Side-chain changes in a minibinder against a Sphingomonadales peroxidase

The starting design was a helical minibinder of 65 residues, modelled with its second and third helices against a peroxidase from Sphingomonadales. Every structure and outcome that follows was computed, not measured.

The target: MPFLTYLKGDGLGEVLDRERERYAGFMLMGQQIMIEDAELSTVDRELIAAYVSALNDCSFCHGTHEAIARAFGADPVVLATMIADPASDKIPPKLSALLVYAKKLTETPSRLTQADADRVLAGGWSEQALSDLVAVVAYFAMANRLADGHGIEALDKAGNQAVANFVKDNGYPMIERIMAPIGKQSV

The starting binder: SRRRYDRFMSIDLDDPNLSPDAREDIADYRKALRKAEKKGASEEVRGLVQFFYFFLSAFLYFFNR

Co-folded model of the target and the binder:
Amino acid sequence: MPFLTYLKGDGLGEVLDRERERYAGFMLMGQQIMIEDAELSTVDRELIAAYVSALNDCSFCHGTHEAIARAFGADPVVLATMIADPASDKIPPKLSALLVYAKKLTETPSRLTQADADRVLAGGWSEQALSDLVAVVAYFAMANRLADGHGIEALDKAGNQAVANFVKDNGYPMIERIMAPIGKQSV
Amino acid sequence: SRRRYDRFMSIDLDDPNLSPDAREDIADYRKALRKAEKKGASEEVRGLVQFFYFFLSAFLYFFNR
């Protein structure tokens, strides 16, 4: 059960819905960072989201985003390996560069150096891709804390799989249409 | 969560304030919910309800402004 008496166990959406004005910007940022076109692919952003959530031990966010990443074709070997060792030779070097940076940004952000950033760029990533990575990590740091701070319980495997199947078949619900530039909605 | 399910299933798809894209998303969601319910897959239903509810708050905020 969640920590606060007004939460009925219906997920993080309950927190957001209760204070829509407070969290509207969080939802807008989520669409811009995770859903709209970016230098990082959708599957790479979902993989990074799952990774950050696993590092922060956020079962709610980790379970869902791992399932979505897998549904979009994330390599099962990477998913199985990255938490224990993001630098493993079982992970493609280009992707490993992102995961190593994401780990340090998650765990000890003030210790990042220019050398850390240069290794990502030397791995074949643009500056924009590194900035996209930073945005994903920062967004999920907030999402993980919102979920865990309210005691939001993870879905079980079947629940996460149903969400992942839905997203694979239909895309994310309503995000592009809700978050279209203000003033473009016909109704 | 039964109450959440009923709320989602009662949205009027013919509401003139729904965009065509919103209607399509809600219809796709309901189709997935009904399929899971027909199988007796209660955990799949719970997952889909929680997932859609996550996005519903943004829909209600921006759509009604």
């Amino acid at each position: 059960m969640p920590f606060l008496t007004y939460l009925k166990g219906d997920g993080l959406g309950e927190v957001l819905d209760r204070e829509r004005e407070r969290y509207a910007g969080f939802m807008l940022m989520g669409q811009q960072i995770m859903i709209e076109d970016a230098e990082l692919s959708t599957v790479d952003r979902e993989l990074i989201a799952a990774y950050v959530s696993a590092l922060n031990d956020c079962s709610f966010c980790h379970g869902t985003h791992e399932a979505i990443a897998r549904a979009f074709g994330a390599d099962p070997v990477v998913l199985a390996t990255m938490i224990a060792d993001p630098a493993s030779d079982k992970i493609p070097p280009k992707l490993s560069a992102l995961l190593v940076y994401a780990k340090k940004l998650t765990e000890t952000p003030s210790r990042l150096t220019q050398a850390d950033a240069d290794r990502v760029l030397a791995g074949g990533w643009s500056e924009q891709a590194l900035s996209d990575l930073v945005a994903v990590v920062a967004y999920f740091a907030m999402a993980n804390r919102l979920a865990d701070g309210h005691g939001i319980e993870a879905l079980d495997k079947a629940g996460n799989q149903a969400v992942a199947n839905f997203v694979k078949d239909n895309g994310y619900p309503m995000i592009e249409r809700i978050m279209a530039p203000i003033g473009k909605q016909s109704v | 969560s039964r109450r959440r399910y009923d709320r989602f299933m009662s949205i009027d798809l013919d509401d003139p304030n729904l965009s065509p894209d919103a209607r399509e998303d809600i219809a796709d969601y309901r189709k997935a919910l009904r399929k899971a319910e027909k199988k007796g897959a209660s955990e799949e239903v719970r997952g889909l309800v929680q997932f859609f509810y996550f996005f519903l708050s943004a829909f209600l905020y921006f759509f009604n402004r």

The binder's third helix laid aromatic side chains across the target, from L16 and M27 to F166 and P173, while acids on its second helix paired with target R177. Each variant was built on the running best, initially this design, and compared with it. Changes always refer to the binder, and the partners they touched to the target.

We began with F52M+F62P. On the third helix, F52 had rested on P173 and M174, and F62 on A24 and M179. With these changes, the binder was predicted to hold the target more loosely. M52 found no stable partner, P62 kept only M179, and binder D25 lost its hydrogen bond to the M174 backbone. Giving up the rings probably cost packing, and proline may also have disturbed the helix end.

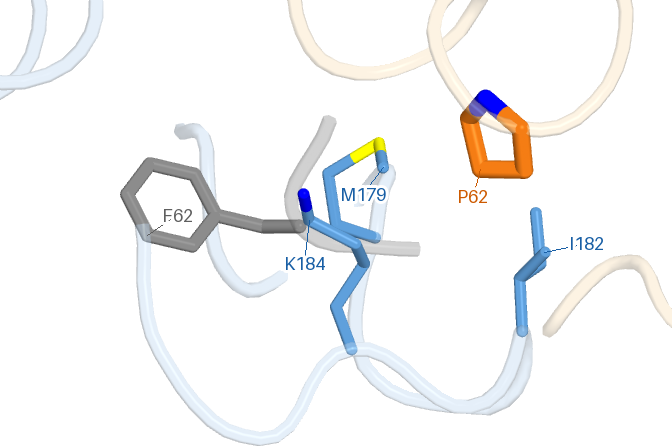
F62P near target M179, I182 and K184, with the old binder laid onto the new pose, the old side chain gray, the new one orange and target residues blue. Dashes in these pictures mark polar contacts in a single prediction; a bond that most other predictions lack is treated as absent in the text.

D21E+D25E lengthened two acids on the second helix. Both had touched R177, and D25 had also formed a salt bridge with it and hydrogen-bonded to the M174 backbone. Our model estimated that the pair greatly diminished binding. No reliable pose emerged. Since the charges were unchanged, reach may have mattered at one or both positions.

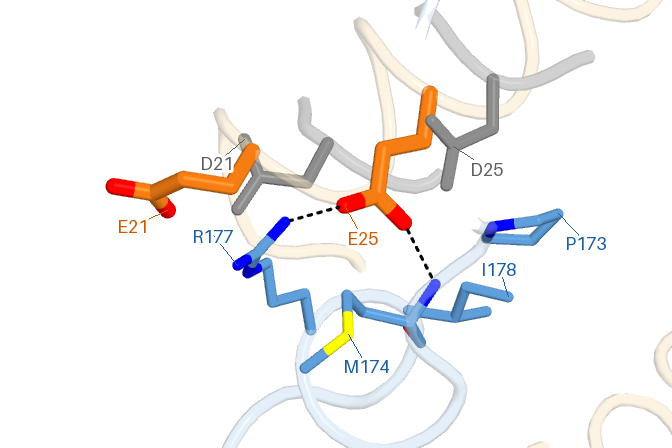
D21E and D25E beside target P173, M174, R177 and I178.

In L48M+L60E, the original leucines had lain against A162 and F166, and against R20, respectively. Introduced into the running best, these changes produced a predicted loss in binding. M48 kept its partners and E60 gained a salt bridge to R20, but binder D25 lost its hold on M174. The new ion pair apparently could not compensate.

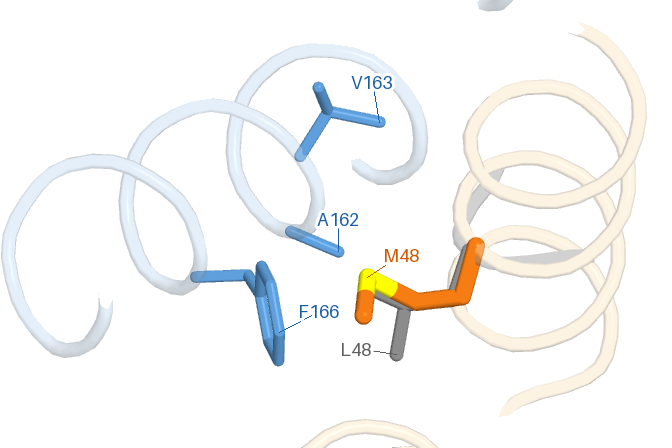
L48M beside target A162, V163 and F166.

Next came D28Y+Y53F+S57R. D28 had touched F166 and N170, Y53 had covered the stretch from D10 to D17 and hydrogen-bonded to D17, and S57 had met L16 and D17. This variant was predicted to bind far more loosely. It could not be placed with confidence, leaving a lost hydroxyl or crowding by the larger residues as possible causes.

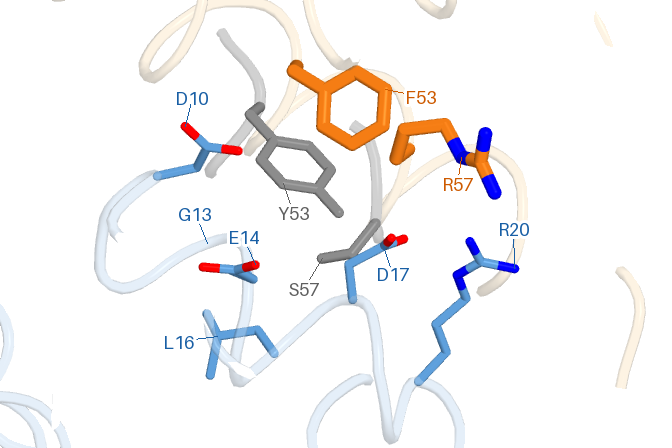
Y53F and S57R near target D10, G13, E14, L16, D17 and R20.

For A22S+E44K+F55K, A22 had grazed M174 and R177, E44 had touched A158 and A162, and F55 had nestled among M27, Y172, P173 and I175. The model estimated sharply diminished binding, with no dependable pose. Putting a lysine's charge in that hydrophobic site was a plausible cause, though it was not tested alone.

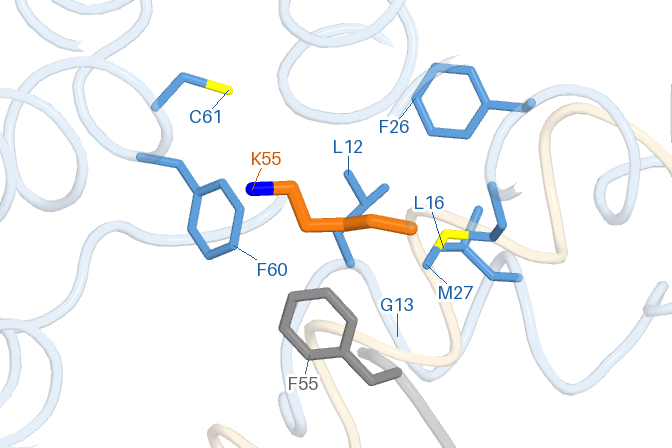
F55K, laid onto the earlier pose, near target L16, F26, M27 and F60.

E43Y+F51Y+Y61M altered three third-helix positions. E43 had sat against the like-charged D156, F51 among V163, F166, V167, Y172 and P173, and Y61 on R20, E21 and A24. Together the changes produced a large predicted loss, and the binder's placement became uncertain. The largely nonpolar surroundings of position 51 may have had no room for a hydroxyl.

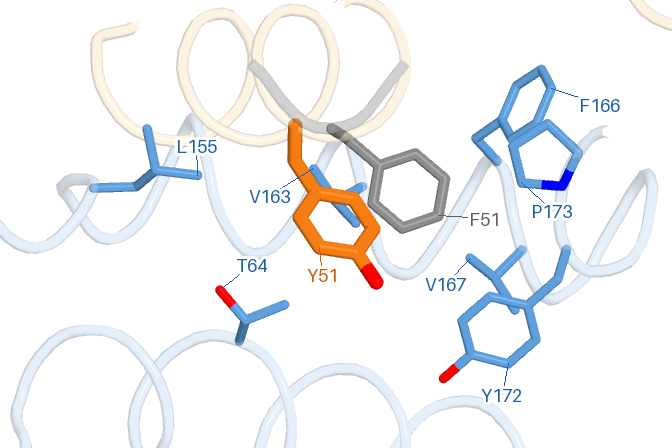
F51Y, laid onto the earlier pose, among target V163, F166, V167, Y172 and P173.

In N17V+R46Q+A58W, the loop residue N17 had brushed V187, R46 had brushed A154 and L155, and A58 had rested on M27. Predicted binding was looser. W58 reached I175 and M179 as well as M27, but binder F55 lost M27, and binder I26 and Q50 also shed contacts. The bulky indole may have displaced its neighbors.

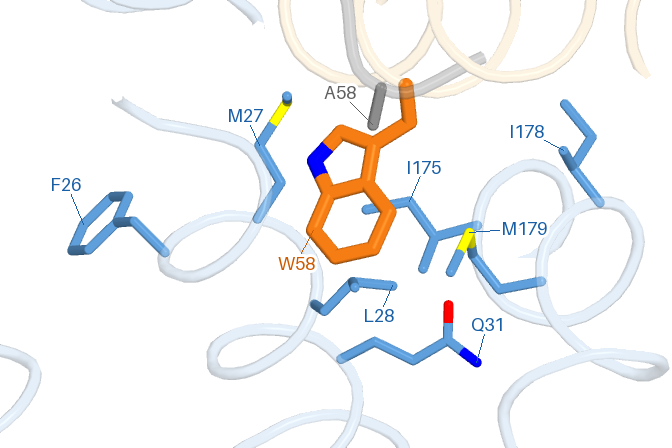
A58W near target M27, I175, I178 and M179.

D25Y+R46L+F51D replaced an acid paired with R177, an arginine at the fringe near L155, and the ring set among V163, V167 and Y172. Our model estimated that this severely diminished binding, and offered no trustworthy pose. Removing a salt bridge and burying a carboxylate could each have been costly.

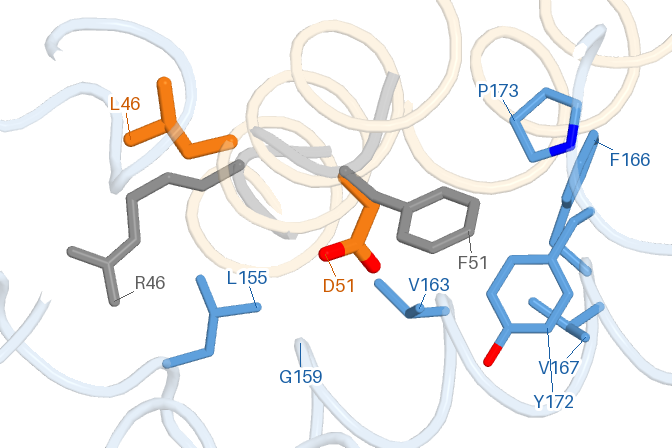
F51D and R46L, laid onto the earlier pose, near target L155, V163, F166, V167 and Y172.

S1H+R46M changed residues that had only skimmed the target, S1 at D10 and R46 at A154 and L155. The pair produced a large loss in predicted binding, without a reliable pose. Such faint contacts did not explain the result.

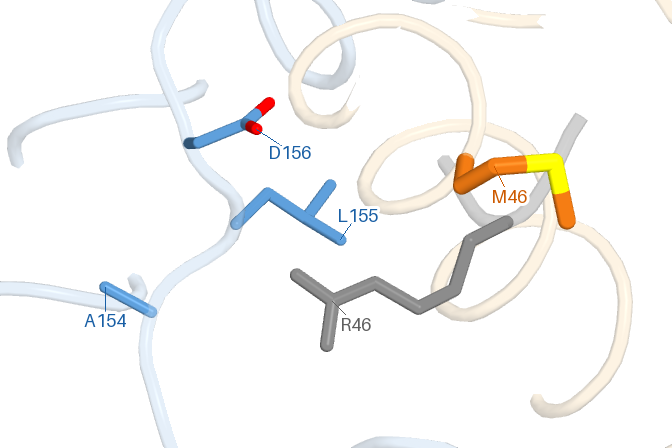
R46M, laid onto the earlier pose, beside target A154, L155 and D156.

Then came E43K+F55Y+Y61R, at the acid next to D156, the ring among M27, Y172, P173 and I175, and the tyrosine lying on R20. This variant was predicted to bind more tightly and became the running best. K43 still touched D156, Y55 kept its partners except I175, and binder R46 gained a hydrogen bond to the G9 backbone. Relief of the repulsion with D156 may have helped, although R61 now sat near the like-charged R20 and no change was isolated.

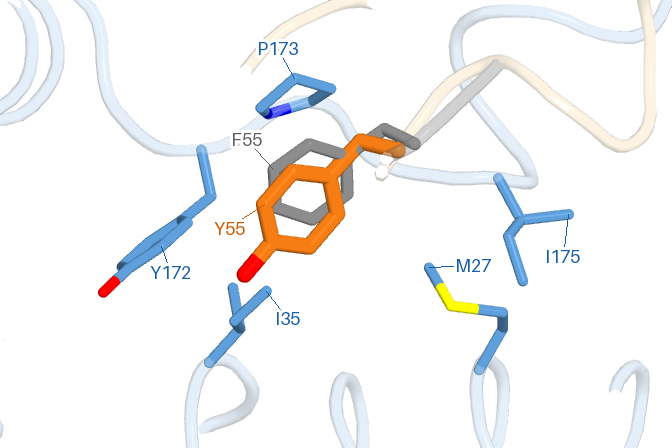
F55Y near target M27, Y172, P173 and I175.

On that design we had D25E+A36Y+G47A. D25 had paired with R177, A36 had no regular partner, and G47 had skimmed L155, G159 and V163. The model estimated diminished binding. E25 kept the salt bridge, Y36 hydrogen-bonded to N165 and A47 pressed on L155 and G159, but the pose shifted and binder D21 lost its salt bridge to R177. The added bulk may have nudged the helices out of their fit.

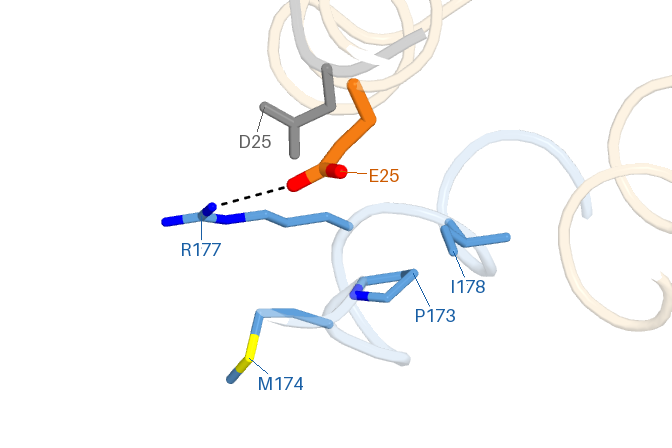
D25E beside target P173, M174, R177 and I178.

In S1M+D28K+L56I, S1 had hydrogen-bonded to D10, D28 had lightly touched F166 and N170, and L56 had leaned on I178. The changes produced a predicted gain in binding, and all were carried forward. M1 and I56 made little or no contact, whereas K28 settled against F166 and N170. Its long aliphatic stem may have supplied useful packing, despite the positive charge of nearby R177.

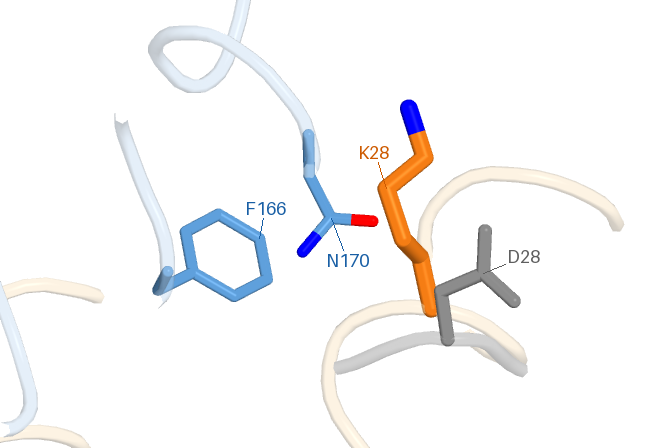
D28K beside target F166 and N170.

N17K+Y55F changed a loop residue that had grazed M179 and a tyrosine resting on M27, P173, M174 and I175. Predicted binding was tighter, making this the running best. K17 merely brushed P181, while the restored F55 kept those partners and added I178. A ring without a hydroxyl probably suited this nonpolar site better, which suggested that the earlier gain with tyrosine had come from its companion changes.

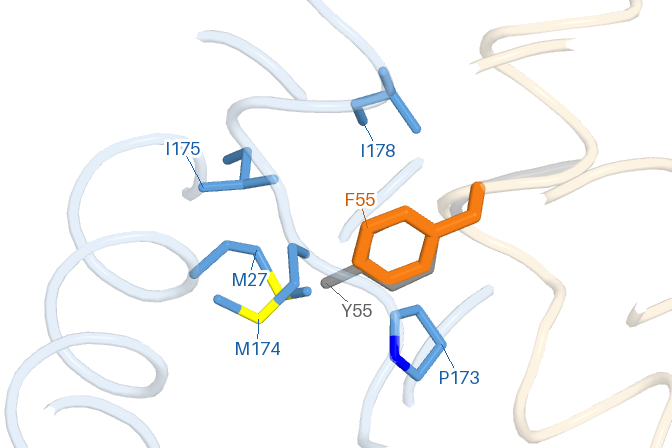
Y55F among target M27, P173, M174, I175 and I178.

F55M+F59M+F62Y altered that same ring, along with F59, which had lain on I178 and P181, and F62, on P181 and I182. Our model estimated a steep fall in binding and could not settle on a pose. Flexible methionines may have been poor substitutes for broad, rigid rings.

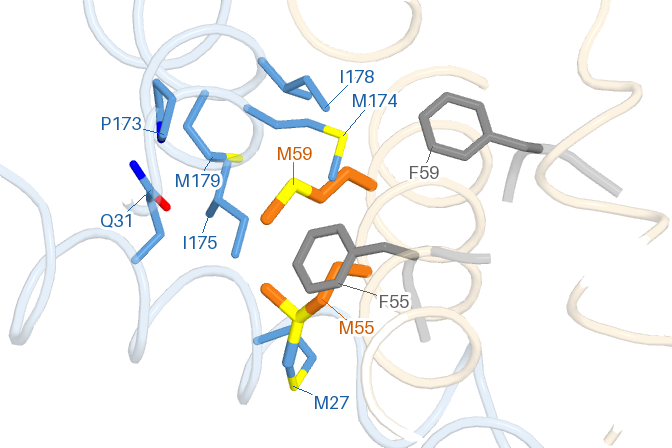
F55M and F59M near target M27, P173, M174, I175 and I178.

In S42E+A58E+F62I, S42 had lacked a steady partner, A58 had touched I178, and F62 had covered P181 and I182. The changes produced essentially no net difference in predicted binding and were not kept. E58 formed a salt bridge with R20 and touched I178 and P181, while neither E42 nor I62 engaged the target. The new ion pair and the lost ring may have cancelled out.

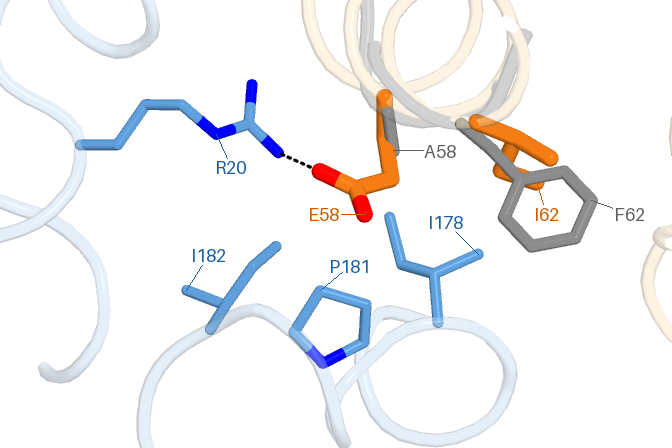
A58E and F62I near target R20, I178, P181 and I182.

E24K+A58N replaced an acid bridged to R177 and the alanine on I178. This variant was predicted to bind more loosely. N58 hydrogen-bonded to the backbone of I178 and A180, but K24 lost touch with the target, and binder D21 gave up a backbone hydrogen bond to R177. Weakening the acidic cluster around that arginine probably outweighed the new bonds.

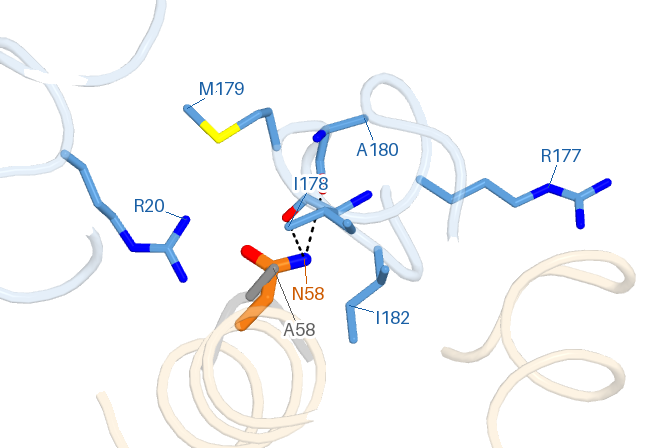
A58N near target R20, R177, I178 and A180.

For E44F+F52Y+Y53S, E44 had sat on A158 and A162, F52 on F166, and Y53 across D10, G13, E14 and D17. The model estimated greatly diminished binding, with no convincing placement. Serine could hardly have covered the tyrosine's surface, though the other changes may have shared the cost.

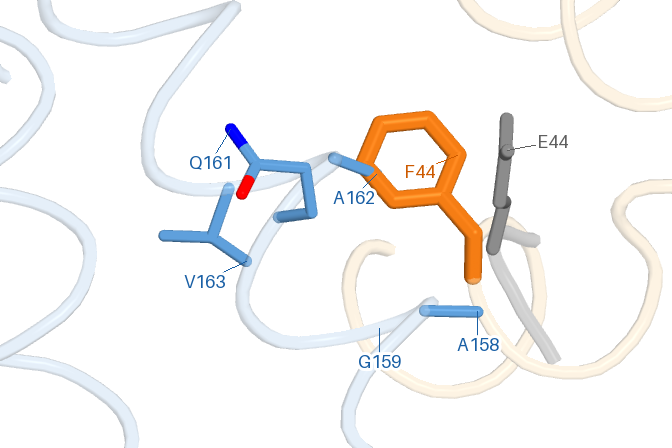
E44F, laid onto the earlier pose, near target A158, G159, A162 and V163.

In Y29E+F54L+S57Q, Y29 had lain on F166 and P173, F54 had spanned L16, D17, R20, M27 and I178, and S57 had hydrogen-bonded to D17. The changes produced a large predicted loss, and no pose was dependable. Removing two well-packed rings was a likely contributor.

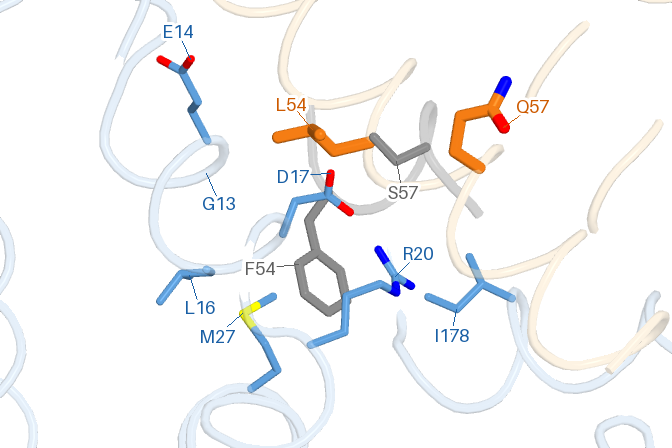
F54L and S57Q, laid onto the earlier pose, near target L16, D17, R20, M27 and I178.

The best design overall was therefore the one reached with N17K+Y55F. Relative to the start it carried S1M+N17K+D28K+E43K+L56I+Y61R, and it was predicted to bind far better, with a confidently modelled interface.

Its sequence: MRRRYDRFMSIDLDDPKLSPDAREDIAKYRKALRKAEKKGASKEVRGLVQFFYFFISAFLRFFNR

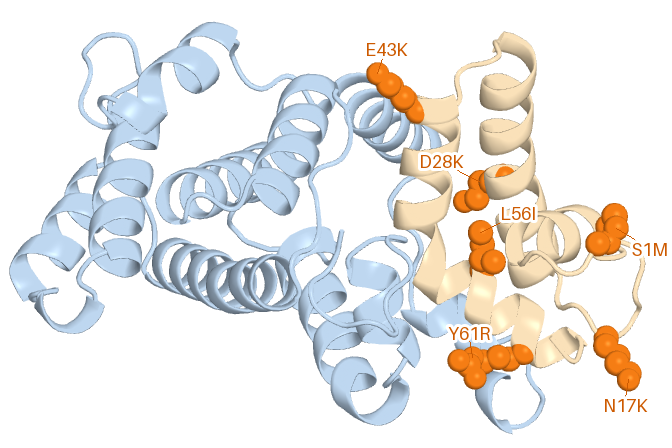
The whole final complex, with the target pale blue, the binder pale orange and side chains that differ from the start as orange spheres.

For this target, the predictions favored an aromatic core: binder F51 against V163, V167, Y172 and P173, F54 against L16 and M27, and F55 against M27 and the stretch from P173 to I178. Binder Y29 and F52 covered target F166, F59 met I178 and P181, and Y53 lay along the target's D10 to D17.

Around that core, they favored binder acids D21, E24 and D25 facing target R177, and a small hydrogen-bonding residue at 57 facing target D17. Lysine at binder 43, beside target D156, and at 28, against F166 and N170, came with predicted gains, as did arginine at 61, which finally bridged to target D17. All arrived alongside other changes, so individual credit remained uncertain.

The predictions argued against putting charges or flexible chains in place of the core rings, lengthening or reversing the acids around R177, and placing a bulky ring at binder 58. A new salt bridge or hydrogen bond did not ensure better predicted binding when established contacts were lost with it.